Sequence Changes in a Minibinder Against a Methylobacteriaceae Histidine Kinase

The target was a histidine kinase from Methylobacteriaceae, possibly represented here by a single domain.

Target sequence: MAEGLSITTGLRELSTRLADVSAILKAAVVCAESGSEQQALRIALDIDEVLHEAQALHGAIRLIGRMQGQAETPAP

Starting binder sequence, 69 residues: MEKIIDLARDYYRRSPRARRILLQAIEIGLLNYAENPGGRPEVRRILARIERIMDAEALRRFYRRVFRA

The predicted pose of the binder on its target:
Amino acid sequence: MAEGLSITTGLRELSTRLADVSAILKAAVVCAESGSEQQALRIALDIDEVLHEAQALHGAIRLIGRMQGQAETPAP
Amino acid sequence: MEKIIDLARDYYRRSPRARRILLQAIEIGLLNYAENPGGRPEVRRILARIERIMDAEALRRFYRRVFRA
Repeated sequence: MAEGLSITTGLRELSTRLADVSAILKAAVVCAESGSEQQALRIALDIDEVLHEAQALHGAIRLIGRMQGQAETPAP
Repeated sequence: MEKIIDLARDYYRRSPRARRILLQAIEIGLLNYAENPGGRPEVRRILARIERIMDAEALRRFYRRVFRA
């Protein structure tokens, strides 16, 4: 994959990850409310990788912002 | 049960990994509901609505498992 994560692309990827987590947790709540808390927990634990990726994306966006701030150091 | 319909409406907006997990959760929720008295006819109706929203082979396999003919 080409190197070149833009802030726009990064925000889209982060938004996708968080929307995925939200949807999975809503589904897990439905399972828990129907009497299957053990199965709901298993589903909720599946978010671990998605959350990790979201955290990494957020960090990458912060780094890009710092690098852009360094490159755009204004005279004033 | 409307919460399950809402999940189905959101299904195609999710990544392939999330779709698999979401589908598993939908199946589990429907199965639990079908085990309640009078739940199976309601689950059948919900599946018909979901089928119009998402064309998922896994839901068709689920239907065959639960309502086997």

The structures described here, and every effect on binding, came from a structure prediction model; they are reasonable estimates and not laboratory measurements.

The first round made a single replacement, K3L, in the first helix of the binder. Lys3 lay against the target's Val30 and formed a salt bridge with the target's Glu33. Should K3L be made, the prediction ran, recognition of the target would continue essentially unaltered. Leu3 kept the contact with Val30 and added one with the target's Lys26, while the salt bridge disappeared. The nonpolar contact probably made up for the lost charge pair. The starting design remained the parent sequence, with Lys3 in place.

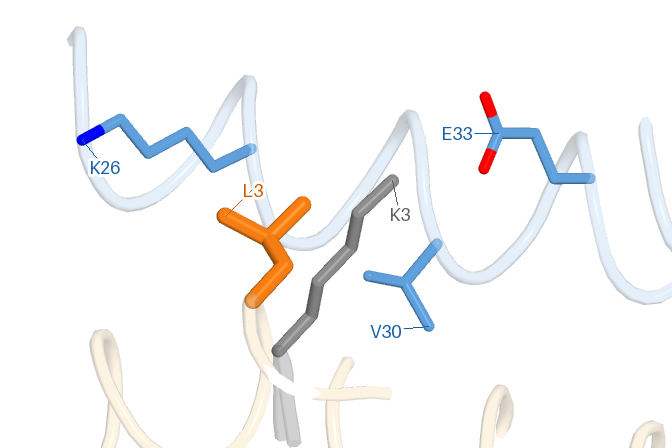
Close-up of K3L, with the old side chain in gray, the new one in orange and the target's Lys26, Val30 and Glu33 in blue. In every panel, a dashed line is a polar contact in that particular model; the text goes by what most predictions agree on, which may be fewer bonds.

The second round combined D6E in the first helix, N36R in the loop after the second helix, and I46V in the third helix. None of the three original residues had a steady contact with the target. D6E/N36R/I46V, applied to this binder, was predicted to yield a tighter binder of the target than the parent sequence. Arg36 only grazed the target's Ser34, and Glu6 and Val46 made no steady contact, although the binder's Tyr33 now rested against Ser34. These small changes explain little of the gain, and the three replacements were not separated. All three were carried forward into the new parent sequence.

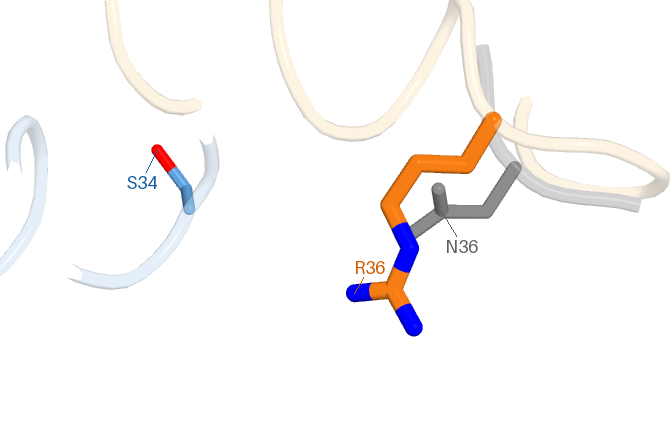
Close-up of N36R, with the target's Ser34.

The third round joined R14F, in the loop between the first two helices, to A18L and N32D in the second helix. Arg14 was well engaged: it touched the target's Ala19, Asp20 and Ala23, hydrogen-bonded to the backbone of Ala19 and formed a salt bridge with Asp20. Ala18 also touched Asp20, and Asn32 contacted Ser34 and hydrogen-bonded to it. The complex formed by the target and the binder bearing R14F/A18L/N32D was likely far looser than with the parent sequence. The model could not place the altered binder reliably, so no new contacts can be described. One likely contributor was the loss of Arg14's positive charge opposite the acidic Asp20, but the shares of the three replacements remain unknown. The parent sequence was unchanged.

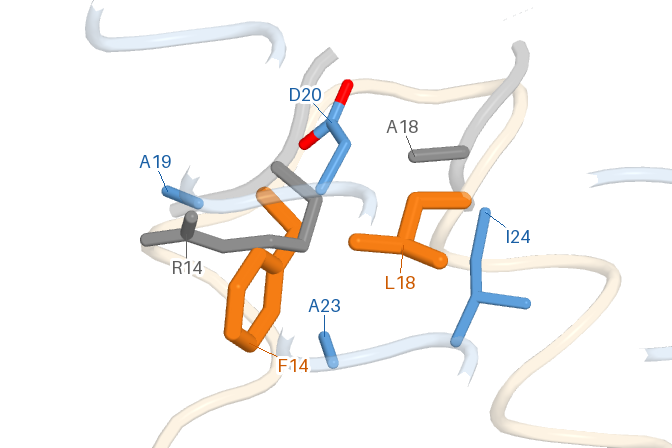
Close-up of R14F and A18L, with the target's Ala19, Asp20, Ala23 and Ile24.

The fourth round brought together I4Y in the first helix and R17E and A25G in the second. Ile4 touched the target's Val30, and Ala25 touched Ala27 and Ile43. The binder's Arg17 formed salt bridges with the target's Glu49 and Glu53 and lay against Val50, although the target's own Arg17, of like charge, was close by. Should I4Y/R17E/A25G be made, recognition of the target was expected to deteriorate. The new side chains had no trustworthy placement. A glutamate at position 17 would face Glu49 and Glu53 with the same negative charge, which probably contributed, though the other two replacements may have done so as well. None was kept.

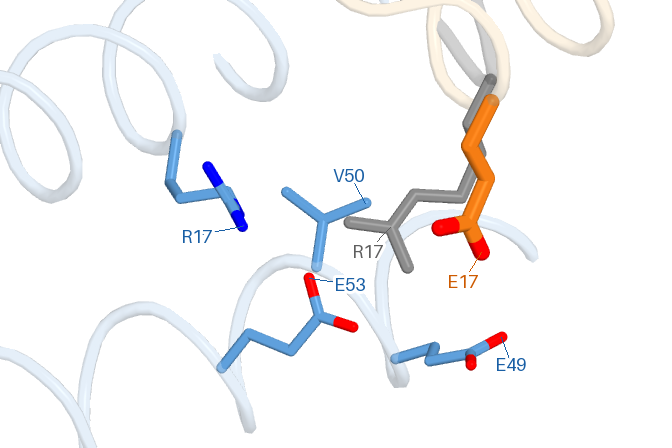
Close-up of R17E, with the target's Arg17, Glu49, Val50 and Glu53.

The fifth round consisted of L7E in the first helix with A18Y and L22F in the second. Leu7 lay against the target's Lys26 and Ala27, Ala18 against Asp20, and Leu22 against Ala23. L7E/A18Y/L22F, applied to this binder, was predicted to yield a much looser binder of the target. Once more the complex could not be modelled with confidence. Tyrosine is far larger than the alanine it replaced at position 18, and crowding there may have been part of the trouble, but the round did not isolate it. The parent sequence stayed as it was.

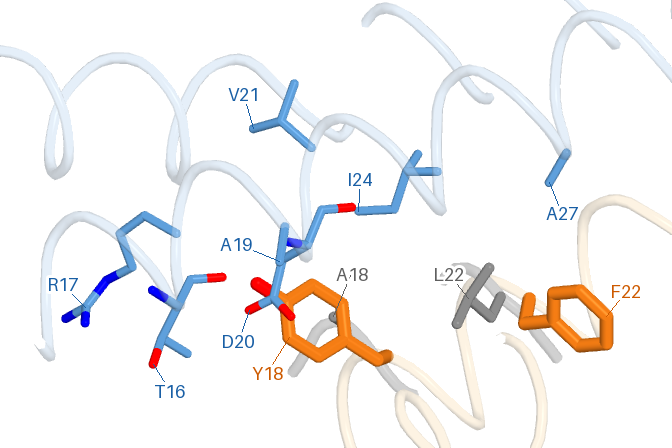
Close-up of A18Y and L22F, with the variant laid onto the earlier design's pose and the target's Thr16, Arg17, Ala19, Asp20, Val21, Ile24 and Ala27 drawn.

The sixth round returned to K3L and added R14M and F62V, the last in the fourth helix. Lys3 still touched Val30 and paired with Glu33, and Arg14 still held Asp20 and the backbone of Ala19. Phe62 had no steady contact with the target. The complex formed by the target and the binder bearing K3L/R14M/F62V was likely far looser than with the parent sequence. No reliable arrangement emerged for the new residues. Methionine carries no charge to offer Asp20, a plausible reason for some of the loss. All three replacements were dropped.

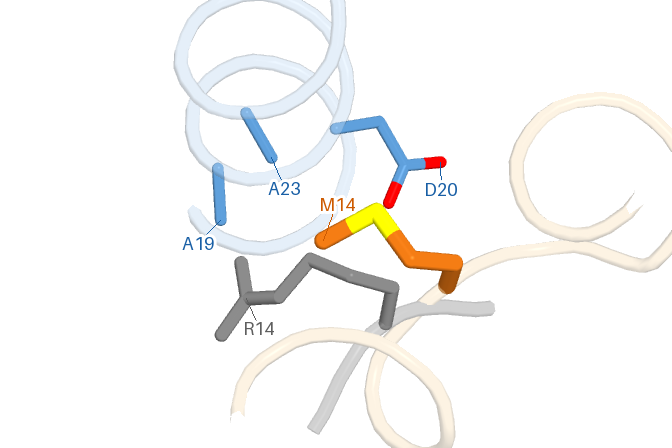
Close-up of R14M, with the target's Ala19, Asp20 and Ala23.

The seventh round made K3L alone, now in the parent sequence that carried Glu6, Arg36 and Val46. Lys3 had the same two partners as before, Val30 and Glu33. Should K3L be made in this setting, recognition of the target was predicted to improve. Leu3 touched Lys26, Val29 and Val30, and the binder's Asn32 gained a hydrogen bond to Ser36. In exchange, Arg14 lost its salt bridge with Asp20, and Ala25 its contact with Ile43. A nonpolar side chain presumably suits the two valines, but the even result in the starting design suggests that the benefit depends on the surrounding sequence. The result also places the sixth round's loss with R14M, F62V or the combination. Leu3 was carried forward.

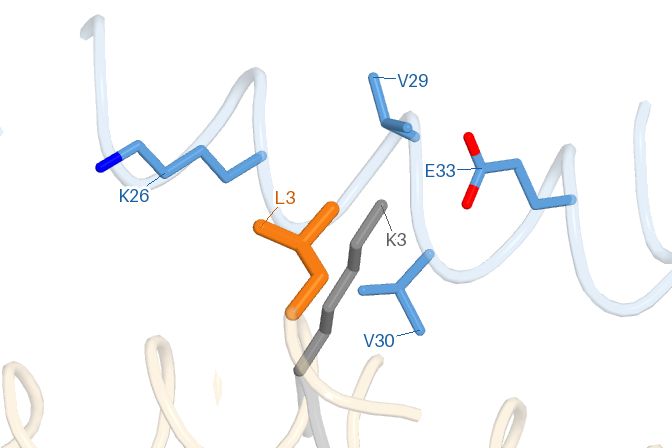
Close-up of K3L, with the target's Lys26, Val29, Val30 and Glu33.

The eighth round made A25Q in the second helix, where Ala25 now touched only the target's Ala27. A25Q, applied to this binder, was predicted to yield a far looser binder of the target. The position of Gln25 could not be modelled dependably. Because this replacement stood alone, the predicted loss belongs to it, and the likely reason is that a larger, polar side chain fits poorly beside Ala27. Ala25 was retained.

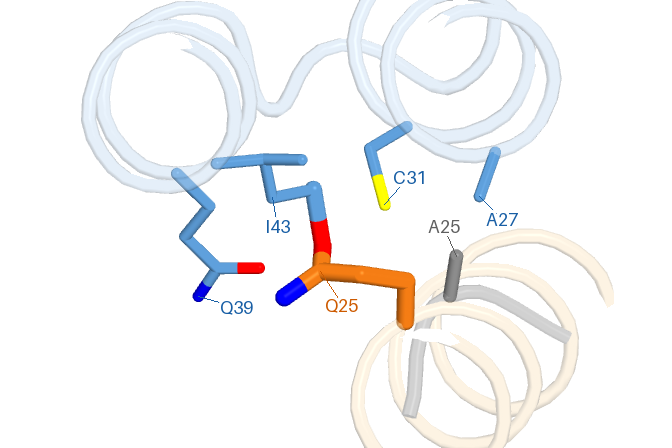
Close-up of A25Q, with the target's Ala27, Cys31, Gln39 and Ile43.

The ninth round made R14S in the first loop. In the current parent sequence, Arg14 rested against the target's Ala19 and Ala23, without the earlier salt bridge. The complex formed by the target and the binder bearing R14S was likely looser than with the parent sequence. Ser14 made only slight contact with Asp20 and Ala23. The binder's Asp10 moved into fuller contact with Ala23 and formed a salt bridge with Lys26, which evidently did not compensate in the model. Serine is much shorter than arginine, and probably covered too little of this surface. Arg14 stayed.

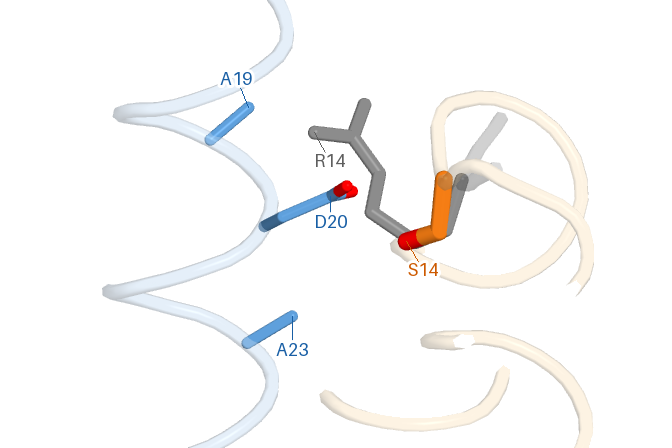
Close-up of R14S, with the target's Ala19, Asp20 and Ala23.

The tenth round paired I4T with E6P, both in the first helix. Ile4 touched Val30, while Glu6 now lay along Lys26 and formed a salt bridge with it. Should I4T/E6P be made, recognition of the target was expected to deteriorate severely. Thr4 had only a faint contact with Val30, and Pro6 had no steady one. Leu3 lost Val29, Leu7 exchanged Val30 for Ala23, and Asn32 lost its hydrogen bond to Ser36, whereas Arg14 regained its contact and salt bridge with Asp20. Proline has no charge with which to answer Lys26, a likely part of the loss, though the effect of I4T was not separated. Neither replacement was kept.

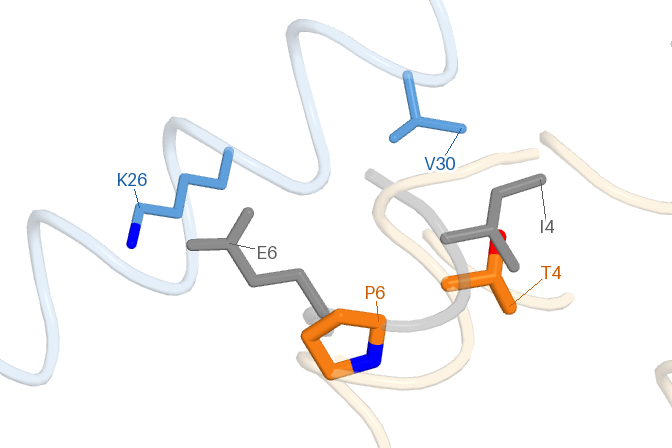
Close-up of I4T and E6P, with the target's Lys26 and Val30.

The eleventh round made I50A in the third helix, at a residue with no steady contact with the target. I50A, applied to this binder, was predicted to yield a looser binder of the target. Ala50 did not reach the target either. Elsewhere, Leu7 exchanged Val30 for Ala23, Arg14 regained its salt bridge with Asp20, and Arg36 came to rest against Ser34. These contacts do not account for the loss; the smaller side chain may have weakened packing within the binder itself. Ile50 was retained.

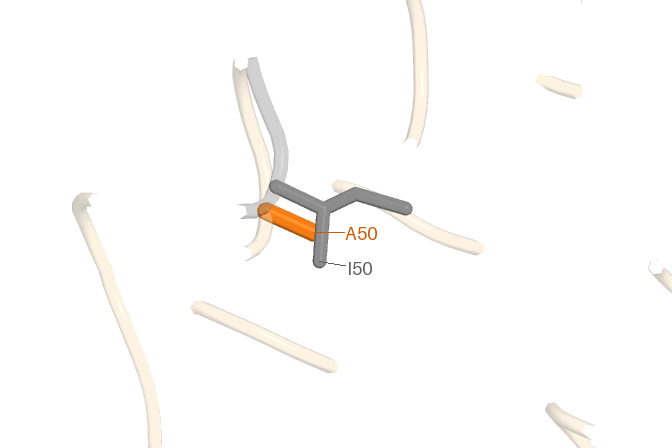
Close-up of I50A, where no target residue is close enough to be drawn.

The twelfth round made I21H in the second helix. Ile21 touched the target's Ile24, Ile43 and Asp46. The complex formed by the target and the binder bearing I21H was likely far looser than with the parent sequence. His21 kept Ile24 and Asp46 but lost Ile43. Further along the helix, Asn32 lost its hydrogen bonds to Ser34 and Ser36, and Tyr33 its contact with Ser34. The more polar histidine was probably a poor match for the two isoleucines. Ile21 remained.

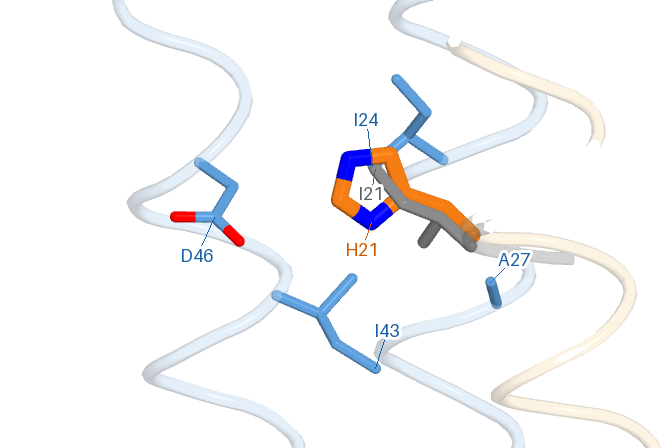
Close-up of I21H, with the target's Ile24, Ala27, Ile43 and Asp46.

The thirteenth round combined D10V in the first helix with R14L and S15Y in the loop that follows. Asp10 only brushed Ala23, and Arg14 lay against Ala19 and Ala23. Ser15 hydrogen-bonded to Asp20 through both its backbone and its side chain. Should D10V/R14L/S15Y be made, recognition of the target was predicted to deteriorate greatly. The model offered no dependable view of the new contacts. Tyrosine is much bulkier than serine, and may not have fitted so close to Asp20, but the three effects cannot be told apart. The parent sequence was left unchanged.

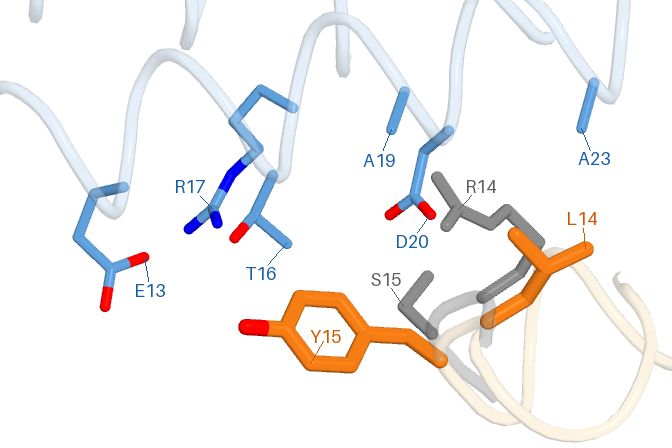
Close-up of S15Y and R14L, with the target's Glu13, Thr16, Arg17, Ala19, Asp20 and Ala23.

The fourteenth round joined Y12K in the first helix to L22M in the second. Tyr12 had no steady contact with the target, and Leu22 touched Ala23. Y12K/L22M, applied to this binder, was predicted to yield a tighter binder of the target. Lys12 still made no steady contact, and Met22 kept the one with Ala23. The contacts therefore do not explain the gain, nor does the round show which replacement produced it. Both were carried forward.

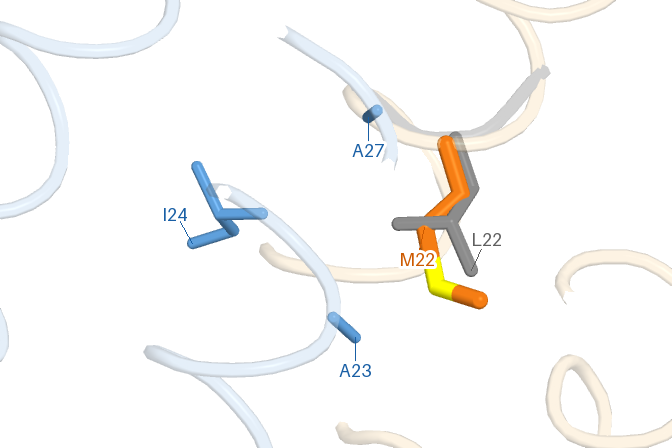
Close-up of L22M, with the target's Ala23, Ile24 and Ala27.

The fifteenth round put L7Y in the first helix together with R17A in the second. Leu7 touched Lys26, Ala27 and Val30, and the binder's Arg17 still paired with Glu49 and Glu53 and lay against Val50. The complex formed by the target and the binder bearing L7Y/R17A was likely far looser than with the parent sequence. The new side chains could not be located with any certainty. Alanine cannot supply the positive charge that the two glutamates had faced, which probably mattered, although L7Y may also have done harm. Both replacements were abandoned.

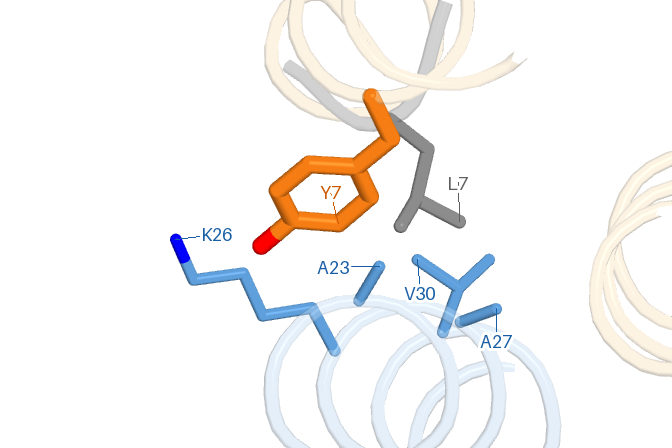
Close-up of L7Y, with the target's Ala23, Lys26, Ala27 and Val30.

The sixteenth round made D10E and Y11F, neighbors in the first helix. Asp10 only skimmed Ala23, and Tyr11 had no steady contact with the target. Should D10E/Y11F be made, recognition of the target was expected to continue much as before. Glu10 formed a salt bridge with Lys26, while Phe11 stayed clear of the target. Lys26 was already paired with Glu6, which may be why a second acidic partner brought no predicted advantage. Neither replacement was adopted.

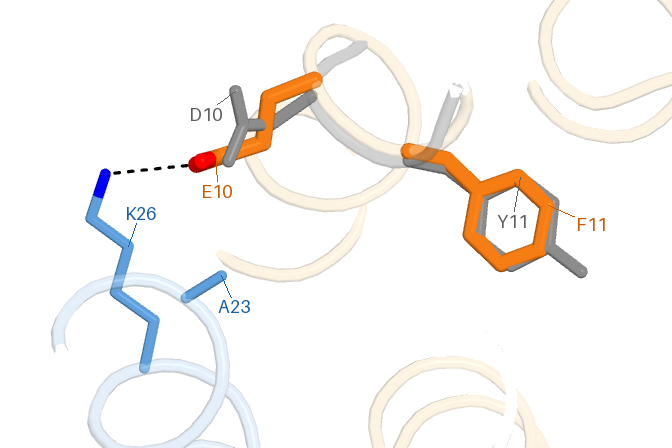
Close-up of D10E and Y11F, with the target's Ala23 and Lys26.

The seventeenth round coupled R14A with R36M, one in each of the loops flanking the second helix. Arg14 touched Ala19 and Ala23, and the side chain of Arg36 hydrogen-bonded to the backbone of Glu33 and Ser34. R14A/R36M, applied to this binder, was predicted to yield a much looser binder of the target. Ala14 retained only a marginal contact with Asp20, and Met36 had no steady contact. Asp10 gained a salt bridge with Lys26, Glu6 lost its packing against that residue, and the binder's Arg17 no longer sat close to the target's Arg17. Both new side chains are uncharged and shorter in reach or less polar than arginine, a probable cause, though the two were not tested apart. The parent sequence stood.

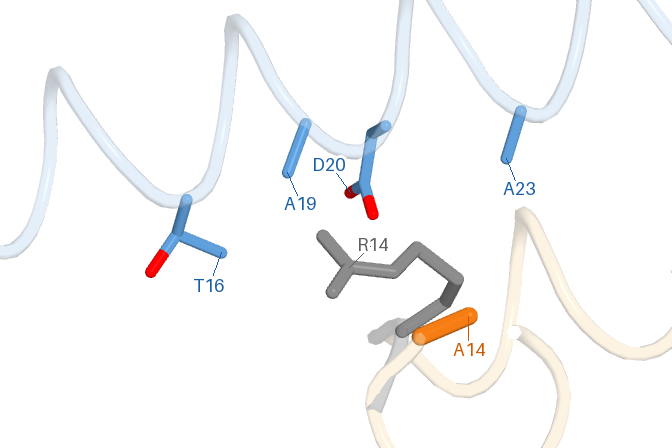
Close-up of R14A, with the target's Thr16, Ala19, Asp20 and Ala23.

The best design overall was therefore the parent sequence left by the fourteenth round, which carried K3L, D6E, Y12K, L22M, N36R and I46V. It was predicted to bind far more tightly than the starting design, with a confidently modelled interface.

Final binder sequence: MELIIELARDYKRRSPRARRIMLQAIEIGLLNYAERPGGRPEVRRVLARIERIMDAEALRRFYRRVFRA

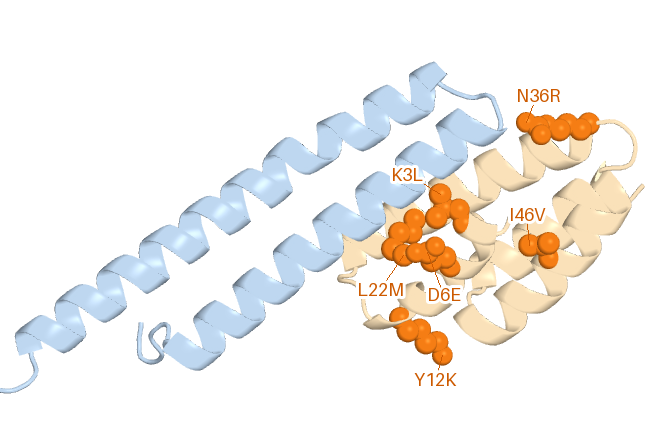
The whole final complex, with the target in pale blue, the binder in pale orange and the side chains that differ from the start as orange spheres.

Taken together, the predictions favor a binder whose first two helices and adjoining loops meet the target with nonpolar, small and charged side chains, each in its own place. In the first helix, they favor nonpolar residues at positions 3, 4 and 7, facing Lys26, Ala27, Val29 and Val30. The case for leucine at 3 rests on a replacement made alone, whereas the losses at 4 and 7 always came in combinations. Glutamate at 6 can pair with Lys26, but its own share of the gain was never isolated.

In the loop that follows, arginine at 14 is well supported: serine alone was predicted to weaken binding, and phenylalanine, methionine, leucine and alanine all appeared in combinations that fared far worse. Serine at 15, bonded to Asp20, is best left small, although that rests on one combined round. In the second helix, the predictions favor a positive charge at 17 for Glu49 and Glu53, a small residue at 18, isoleucine at 21 and alanine at 25. The evidence is firmest at 21 and 25, where histidine and glutamine failed on their own in the model. Methionine at 22 was acceptable in a combination that improved. Asn32 and Arg36 appear to serve the polar stretch around Ser34, but they were changed only alongside other residues.

What to avoid, on this evidence, is bulk or added polarity beside Ala27, a polar side chain against Ile24 and Ile43, and the loss of arginine at 14. Residues away from the target also deserve care, since trimming Ile50 was predicted to weaken binding without any contact to explain it.